# Fitting a minibinder to a nucleotidyl transferase domain

A tryptophan near the start of the target chain marked one end of the binding site, where several side chains of a 76-residue helical minibinder gathered around its ring. The target was a polymerase nucleotidyl transferase domain-containing protein from the TACK group.

Target sequence: MLNGRWARYALERFSLLKRWRELAAIIARACREVAGDCEVYVVGGAVEDRLTVLSDIDVVAMVEDPALRTIDVVIAVKRRAEELGLPEDAPIDLKIFTPRNSKNSWNAAFIKKPSG

Starting binder sequence: SPSLEEALRRVEEVADSDEEETLDLLERAVEELGKLLPEKPQEIAVLGSMVEFGRKNGISPEDARVIVEVMRKLAQ

Predicted structure:
């Protein structure tokens, strides 16, 4: 627990959560650079307008090669995203799925990666 | 809103001495602010969740004053 300062941290966290489309676009670019064919979606509370201060931005990266479903790739994508401007404390929950293991019941927003 | 401002003023009066009353007043303030800002449901939900977090984990006078500050800015 933060020593008498949790309210300001919660509000700062929410300001990042409101920018979820922008933050996910940075992830999408990073994922393509690290993993190649990578389609990024945002799911969960952000898409459903139910973010709270405790929320994460749930980002799903769809890749074709199951060998890319590793923590090392998640770390590499997040590290590259930070180089591209993702705030270091962004509340991102990044998971890598393949089409075989995805559940298709999500409300999801497809995130277009920036050109380039 | 006189009702919102009265609740916020009461928070400032009791924040240093009565944590439970502070939380009760903040909850009332969230309800009043929600009536004033029906177009901002996410902000109201966030403030409500912060009050609930404070009930579970405690709320300092500093945290209460930050929440009051934000509510006043939203009400402008």
């Amino acid at each position: 627990m933060l020593n008498g300062r949790w309210a300001r941290y919660a509000l700062e966290r929410f300001s990042l959560l409101k920018r979820w489309r922008e933050l996910a676009a940075i992830i999408a670019r990073a994922c393509r650079e690290v993993a190649g064919d990578c389609e990024v979606y945002v799911v969960g509370g952000a898409v459903e307008d139910r973010l709270t201060v405790l929320s994460d931005i749930d980002v799903v990266a769809m890749v074709e090669d199951p060998a890319l479903r590793t923590i090392d790739v998640v770390i590499a994508v997040k590290r590259r995203a930070e180089e591209l401007g993702l705030p270091e404390d962004a509340p991102i929950d990044l998971k890598i799925f393949t089409p075989r293991n995805s559940k298709n019941s999500w409300n999801a927003a497809f995130i277009k990666k920036p050109s380039g | 809103s006189p009702s919102l401002e009265e609740a916020l003023r009461r928070v400032e009066e009791v924040a240093d001495s009565d944590e439970e009353e502070t939380l009760d007043l903040l909850e009332r303030a969230v309800e009043e602010l929600g009536k004033l800002l029906p177009e901002k449901p996410q902000e109201i939900a966030v403030l409500g969740s912060m009050v609930e977090f404070g009930r579970k984990n405690g709320i300092s006078p500093e945290d209460a004053r930050v929440i009051v500050e934000v509510m006043r800015k939203l009400a402008q």

All structures and outcomes here were computed from models of the interface, and none was measured.

At the start, binder residues M50, F53, I59 and D63 surrounded that tryptophan, the target's W6. The binder's third and fourth helices also reached along the target's helix to L11, F14 and K18, and across to its loop at D49 and V53. Each candidate carried one binder mutation and was compared with the parent, the best design up to that point.

## 1. E31K

The binder's E31, in helix 2, had no lasting contact with the target. With lysine there, predicted binding was essentially unchanged, and the parent was retained. K31 also stayed clear of the target, so the charge reversal was probably too remote to matter.

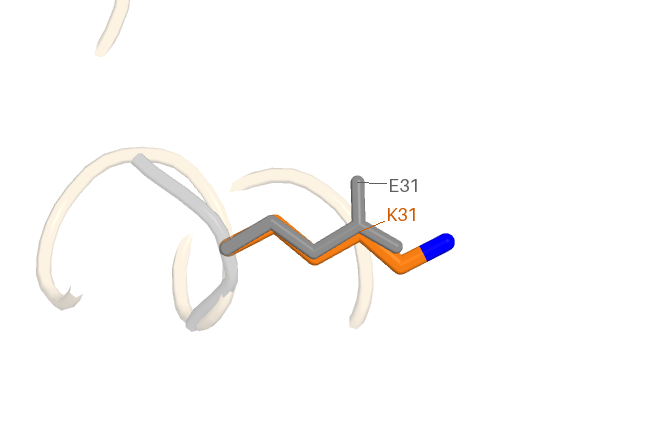
The binder's E31K, with the old side chain in gray and the new in orange; target residues, blue in close-ups, were too distant to draw. Dashes in these pictures mark polar contacts in a single prediction; the text counts only contacts that most of the models share.

## 2. V70A

V70, in binder helix 4, rested against the target's L11. The alanine candidate was predicted to bind better and became the parent. A70 still touched L11, so the contacts did not explain the gain. Alanine may simply have suited the helix better than the β-branched valine.

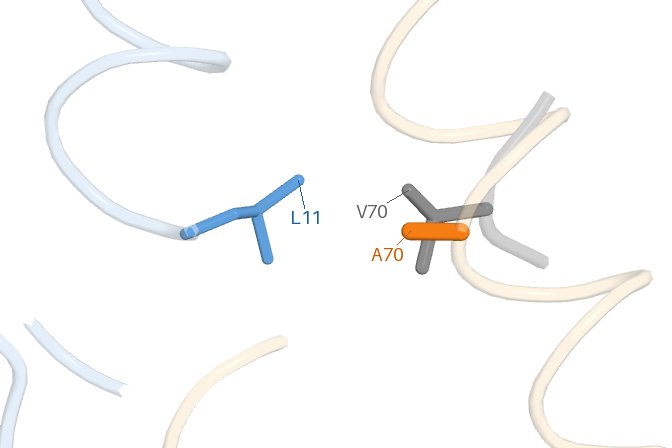
The binder's V70A beside target L11.

## 3. F53A

This mutation removed a ring in binder helix 3 that lay against the target's W6. The candidate was expected to bind about as well as the parent and was set aside. A53 still reached W6, suggesting that this parent did not need a large side chain there.

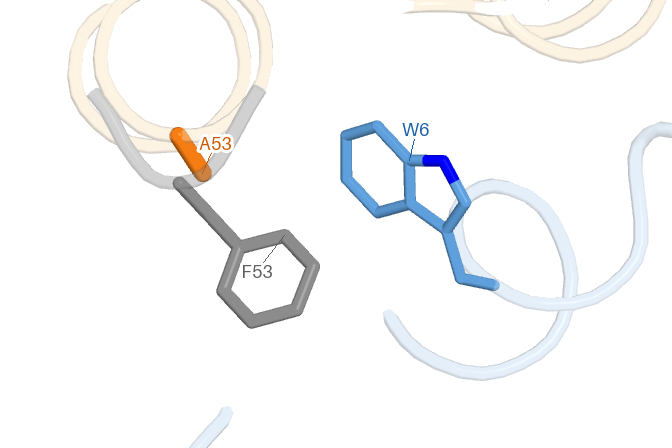
The binder's F53A with target W6.

## 4. Q42I

In helix 3, the binder's Q42 touched and hydrogen-bonded to D49 in the target's loop. Isoleucine was expected to give a weaker binder, so glutamine stayed. I42 leaned on target F14 instead, a nonpolar contact that apparently did not repay the lost polar link to the loop.

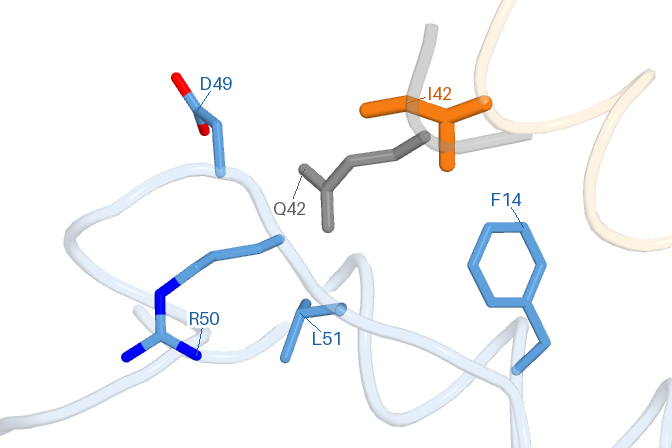
The binder's Q42I among target F14, D49, R50 and L51.

## 5. V46Y

A turn further along helix 3, the parent's V46 contacted only F14 on the target. The tyrosine candidate was predicted to bind far better and took over as parent.

Y46 lay against A10 and F14 of the target's helix and L51, T52 and V53 of its loop, and it hydrogen-bonded to the backbone of A10. The binder's F53 also gained a contact with target V53. The ring probably filled a space between helix and loop that valine was too short to occupy, while offering a polar tip to the backbone.

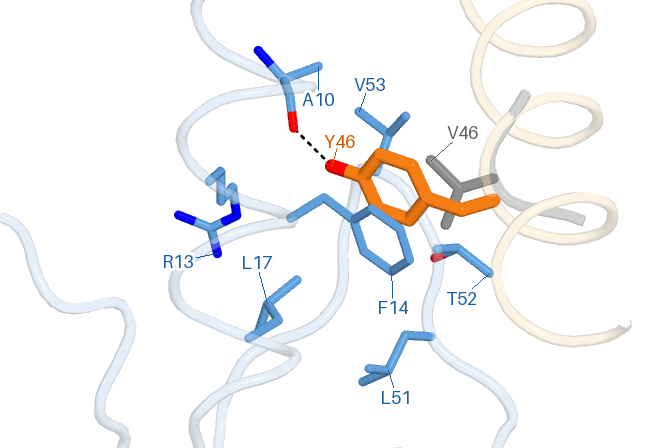
The binder's V46Y amid target A10, R13, F14, L17, L51, T52 and V53.

## 6. E43R

The parent's E43, in helix 3, lay against target F14. Predicted binding worsened with arginine, and the mutation was dropped. R43 still touched F14, but binder Q42 lost its contact with that ring and binder S60 lost a hydrogen bond to the backbone of target G4. A long, positively charged side chain may have been unwelcome near the target's K18.

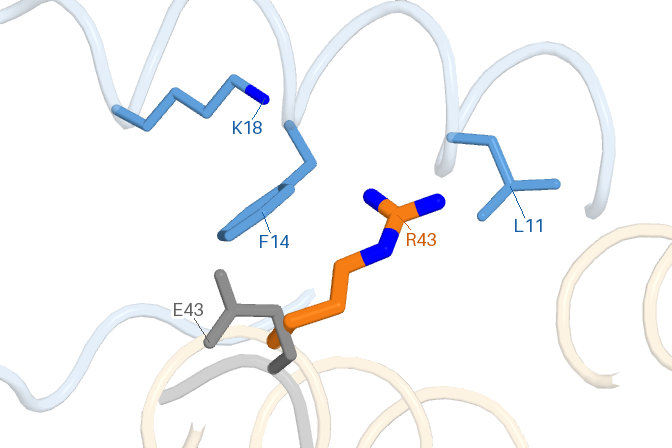
The binder's E43R with target L11, F14 and K18.

## 7. M50L

From binder helix 3, M50 reached the target's W6, A7, A10, L11 and V53. The leucine candidate was expected to be a weaker binder and went no further. L50 held on to W6, L11 and V53 but lost both target alanines. Methionine's longer, flexible chain likely followed this shallow helical surface more closely than a branched one could.

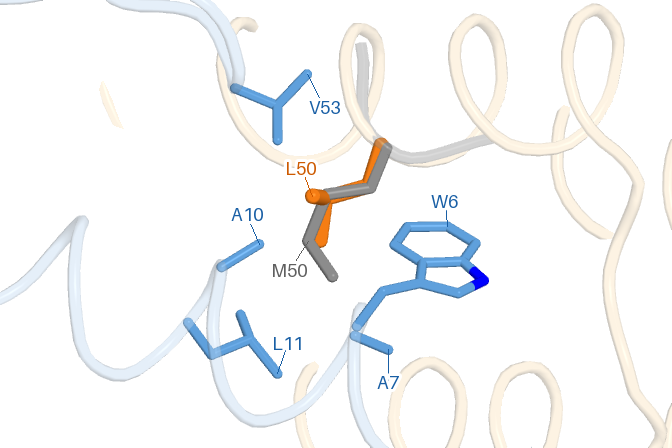
The binder's M50L facing target W6, A7, A10, L11 and V53.

## 8. E43H

Histidine replaced the binder glutamate that bordered target F14. The candidate was predicted to bind neither better nor worse, leaving the parent in place. H43 touched the target's F14 and K18 and hydrogen-bonded to the latter. Losses elsewhere may have offset this: binder S60 gave up its bond to target G4, and binder E69 its salt bridge with target R8.

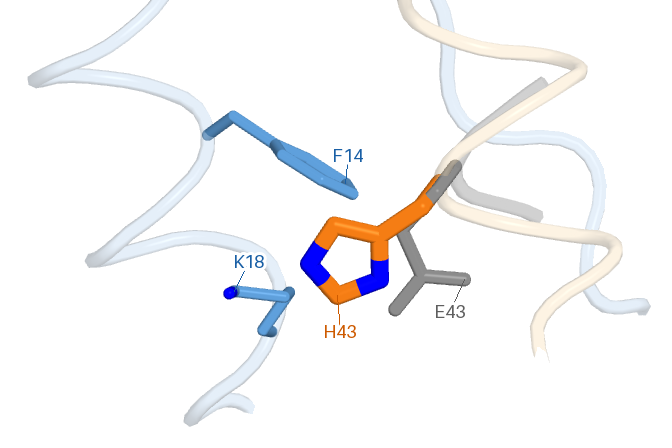
The binder's E43H near target F14 and K18.

## 9. A70F

The binder's A70, in contact with target L11, was enlarged to phenylalanine. Expected binding stayed about level, and alanine was kept. F70 also met L11. Elsewhere, binder E43 gained a salt bridge with target K18, while binder M50 lost target A10 and binder E69 lost its bridge to target R8. Since a large ring was tolerated, bulk alone seemed an unlikely explanation for valine's earlier disadvantage.

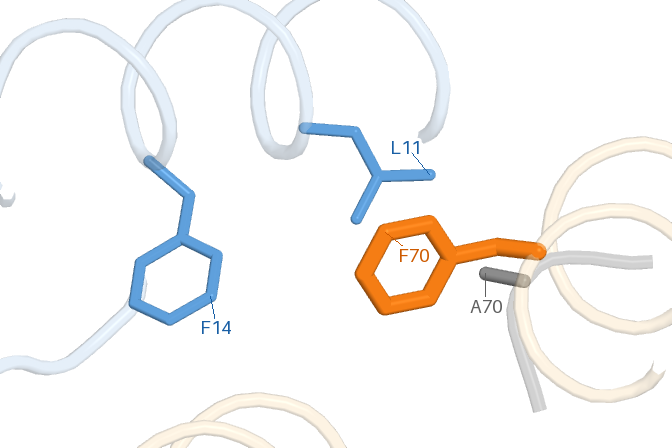
The binder's A70F alongside target L11 and F14.

## 10. Y46Q

The binder's Y46 spanned the target's helix and loop and bonded to the backbone of target A10. With glutamine in its place, the candidate was expected to be a much weaker binder and was discarded. Q46 touched only target F14, and binder Q42 lost its own contact with that residue. A salt bridge appeared between binder E43 and target K18 but did not compensate. Like valine, glutamine probably lacked the reach and broad surface to fill the space.

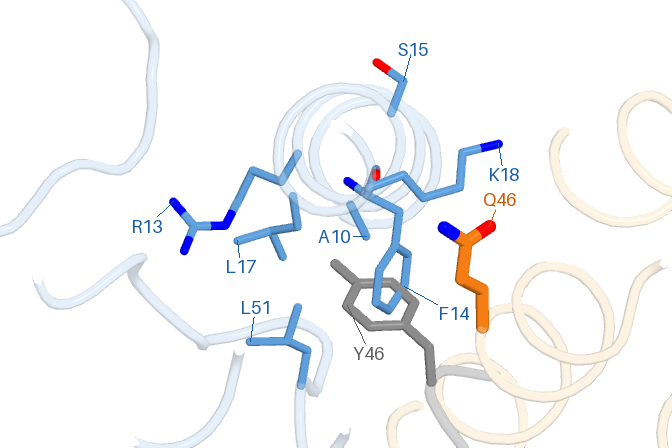
The binder's Y46Q with target residues including A10, F14, L17 and L51.

## 11. I59L

I59, in the loop between binder helices 3 and 4, sat against target W6. Leucine made no appreciable difference to predicted binding and was not adopted. L59 met the same tryptophan, suggesting that the position of the branch mattered little.

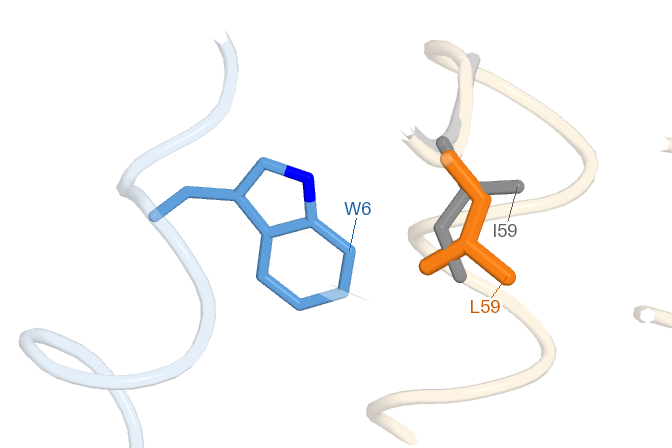
The binder's I59L next to target W6.

## 12. A45F

A45, in binder helix 3, made no consistent contact with the target. The phenylalanine candidate was expected to be a stronger binder, and it became the parent. F45 reached R50 and T52 in the target's loop. Covering more of that loop seemed to outweigh the loss of the hydrogen bond from binder S60 to target G4.

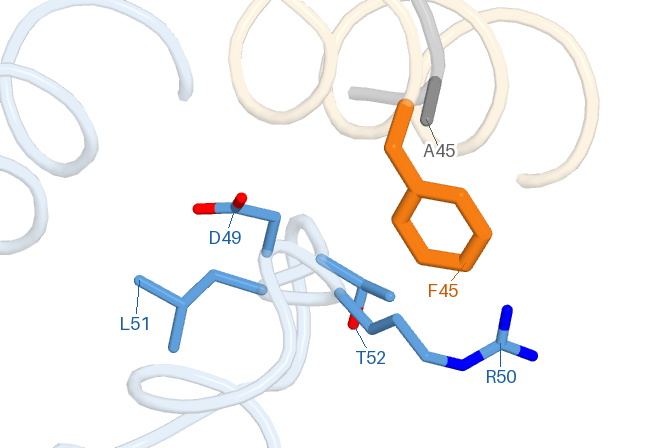
The binder's A45F with target D49, R50, L51 and T52.

## 13. I59M

The binder's I59, still against target W6, was exchanged for an unbranched methionine. This candidate was predicted to bind much like the parent, which was retained. M59 kept the W6 contact, and binder D63 picked up one with target R5. The extra flexibility apparently offered no better fit to the ring.

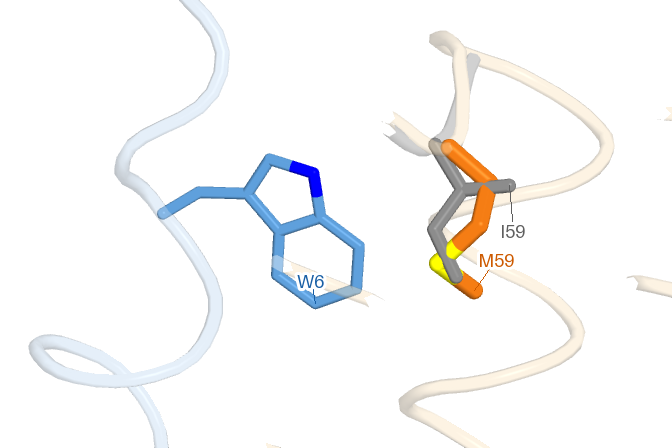
The binder's I59M beside target W6.

## 14. E43D

This mutation shortened the binder's acidic side chain next to target F14. Predicted binding held steady, so glutamate remained. D43 kept the F14 contact and formed a salt bridge with target K18, and binder S60 regained its bond to the backbone of target G4. Such polar links may have added little because water competes for them.

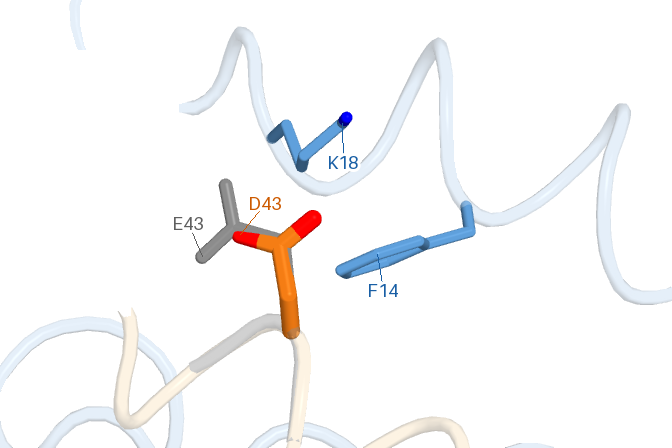
The binder's E43D with target F14 and K18.

## 15. F53Y

In this parent, the binder's F53 touched target W6, V53 and L54. Tyrosine was expected to give a comparable binder and was not carried forward. Y53 had the same partners, so the shared ring presumably did the work and the hydroxyl added little.

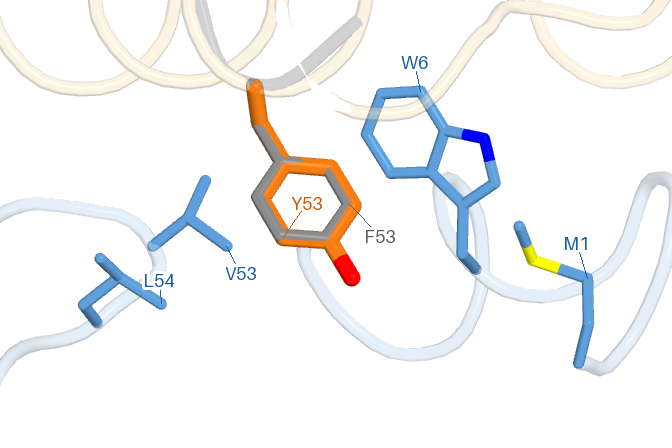
The binder's F53Y among target M1, W6, V53 and L54.

## 16. E62W

E62, in binder helix 4, only grazed the target's G4 and R5. The tryptophan candidate was predicted to bind about equally well, and the parent stood. W62 merely brushed R5, suggesting a position too peripheral for even a large ring to help.

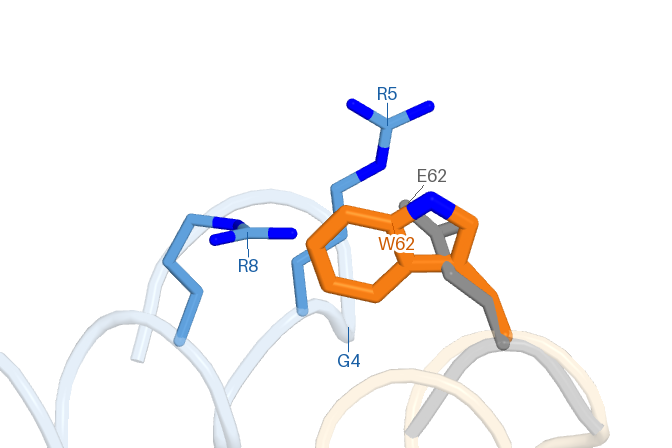
The binder's E62W near target G4, R5 and R8.

## 17. I59V

Valine trimmed one carbon from the binder's I59, the loop residue resting on target W6. Expected binding hardly moved, and isoleucine stayed. V59 still touched W6. Together with the leucine and methionine results, this implied a contact that tolerated several aliphatic shapes.

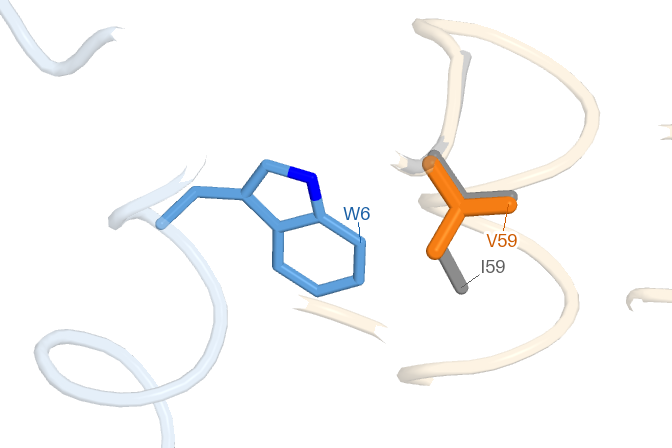
The binder's I59V with target W6.

## The resulting design

The best design combined A45F/V46Y/V70A and was predicted to bind far better than the starting binder.

Final binder sequence: SPSLEEALRRVEEVADSDEEETLDLLERAVEELGKLLPEKPQEIFYLGSMVEFGRKNGISPEDARVIVEAMRKLAQ

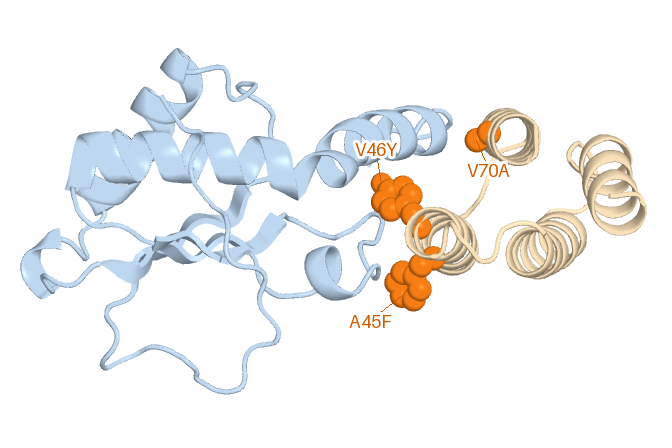
The whole final complex, with the target in pale blue, the binder in pale orange and the side chains of A45F/V46Y/V70A as orange spheres.

Its interface was modelled with confidence. Along the target's loop, binder Q42 hydrogen-bonded to the backbone of R50 and L51, and binder S49 to that of V53. Target W6 was held by hydrogen bonds with binder D63 and the backbone of binder G58, and D63 also bonded to the backbone of target W6 and A7. Binder positions 49, 58 and 63 were never mutated, so their contributions remained untested.

## What this target wants from a binder

Above all, the predictions favored a tyrosine at binder position 46, lodged between the target's helix (A10, F14, L17) and loop (L51 to V53) and bonded to the A10 backbone. Around it they favored phenylalanine at 45 to cover target R50 and T52, a hydrogen-bonding glutamine at 42, and a flexible methionine at 50 across target W6, A7 and L11. At binder position 70, facing target L11, alanine was preferred to valine, and phenylalanine did about as well as alanine.

The binder residues to avoid, judged by predicted binding, were valine or glutamine at 46, isoleucine at 42, leucine at 50 and arginine at 43, where either acid or histidine was accepted. Binder positions 53 and 59, beside target W6, tolerated every replacement tried, while mutations at the outlying positions 31 and 62 offered no predicted gain.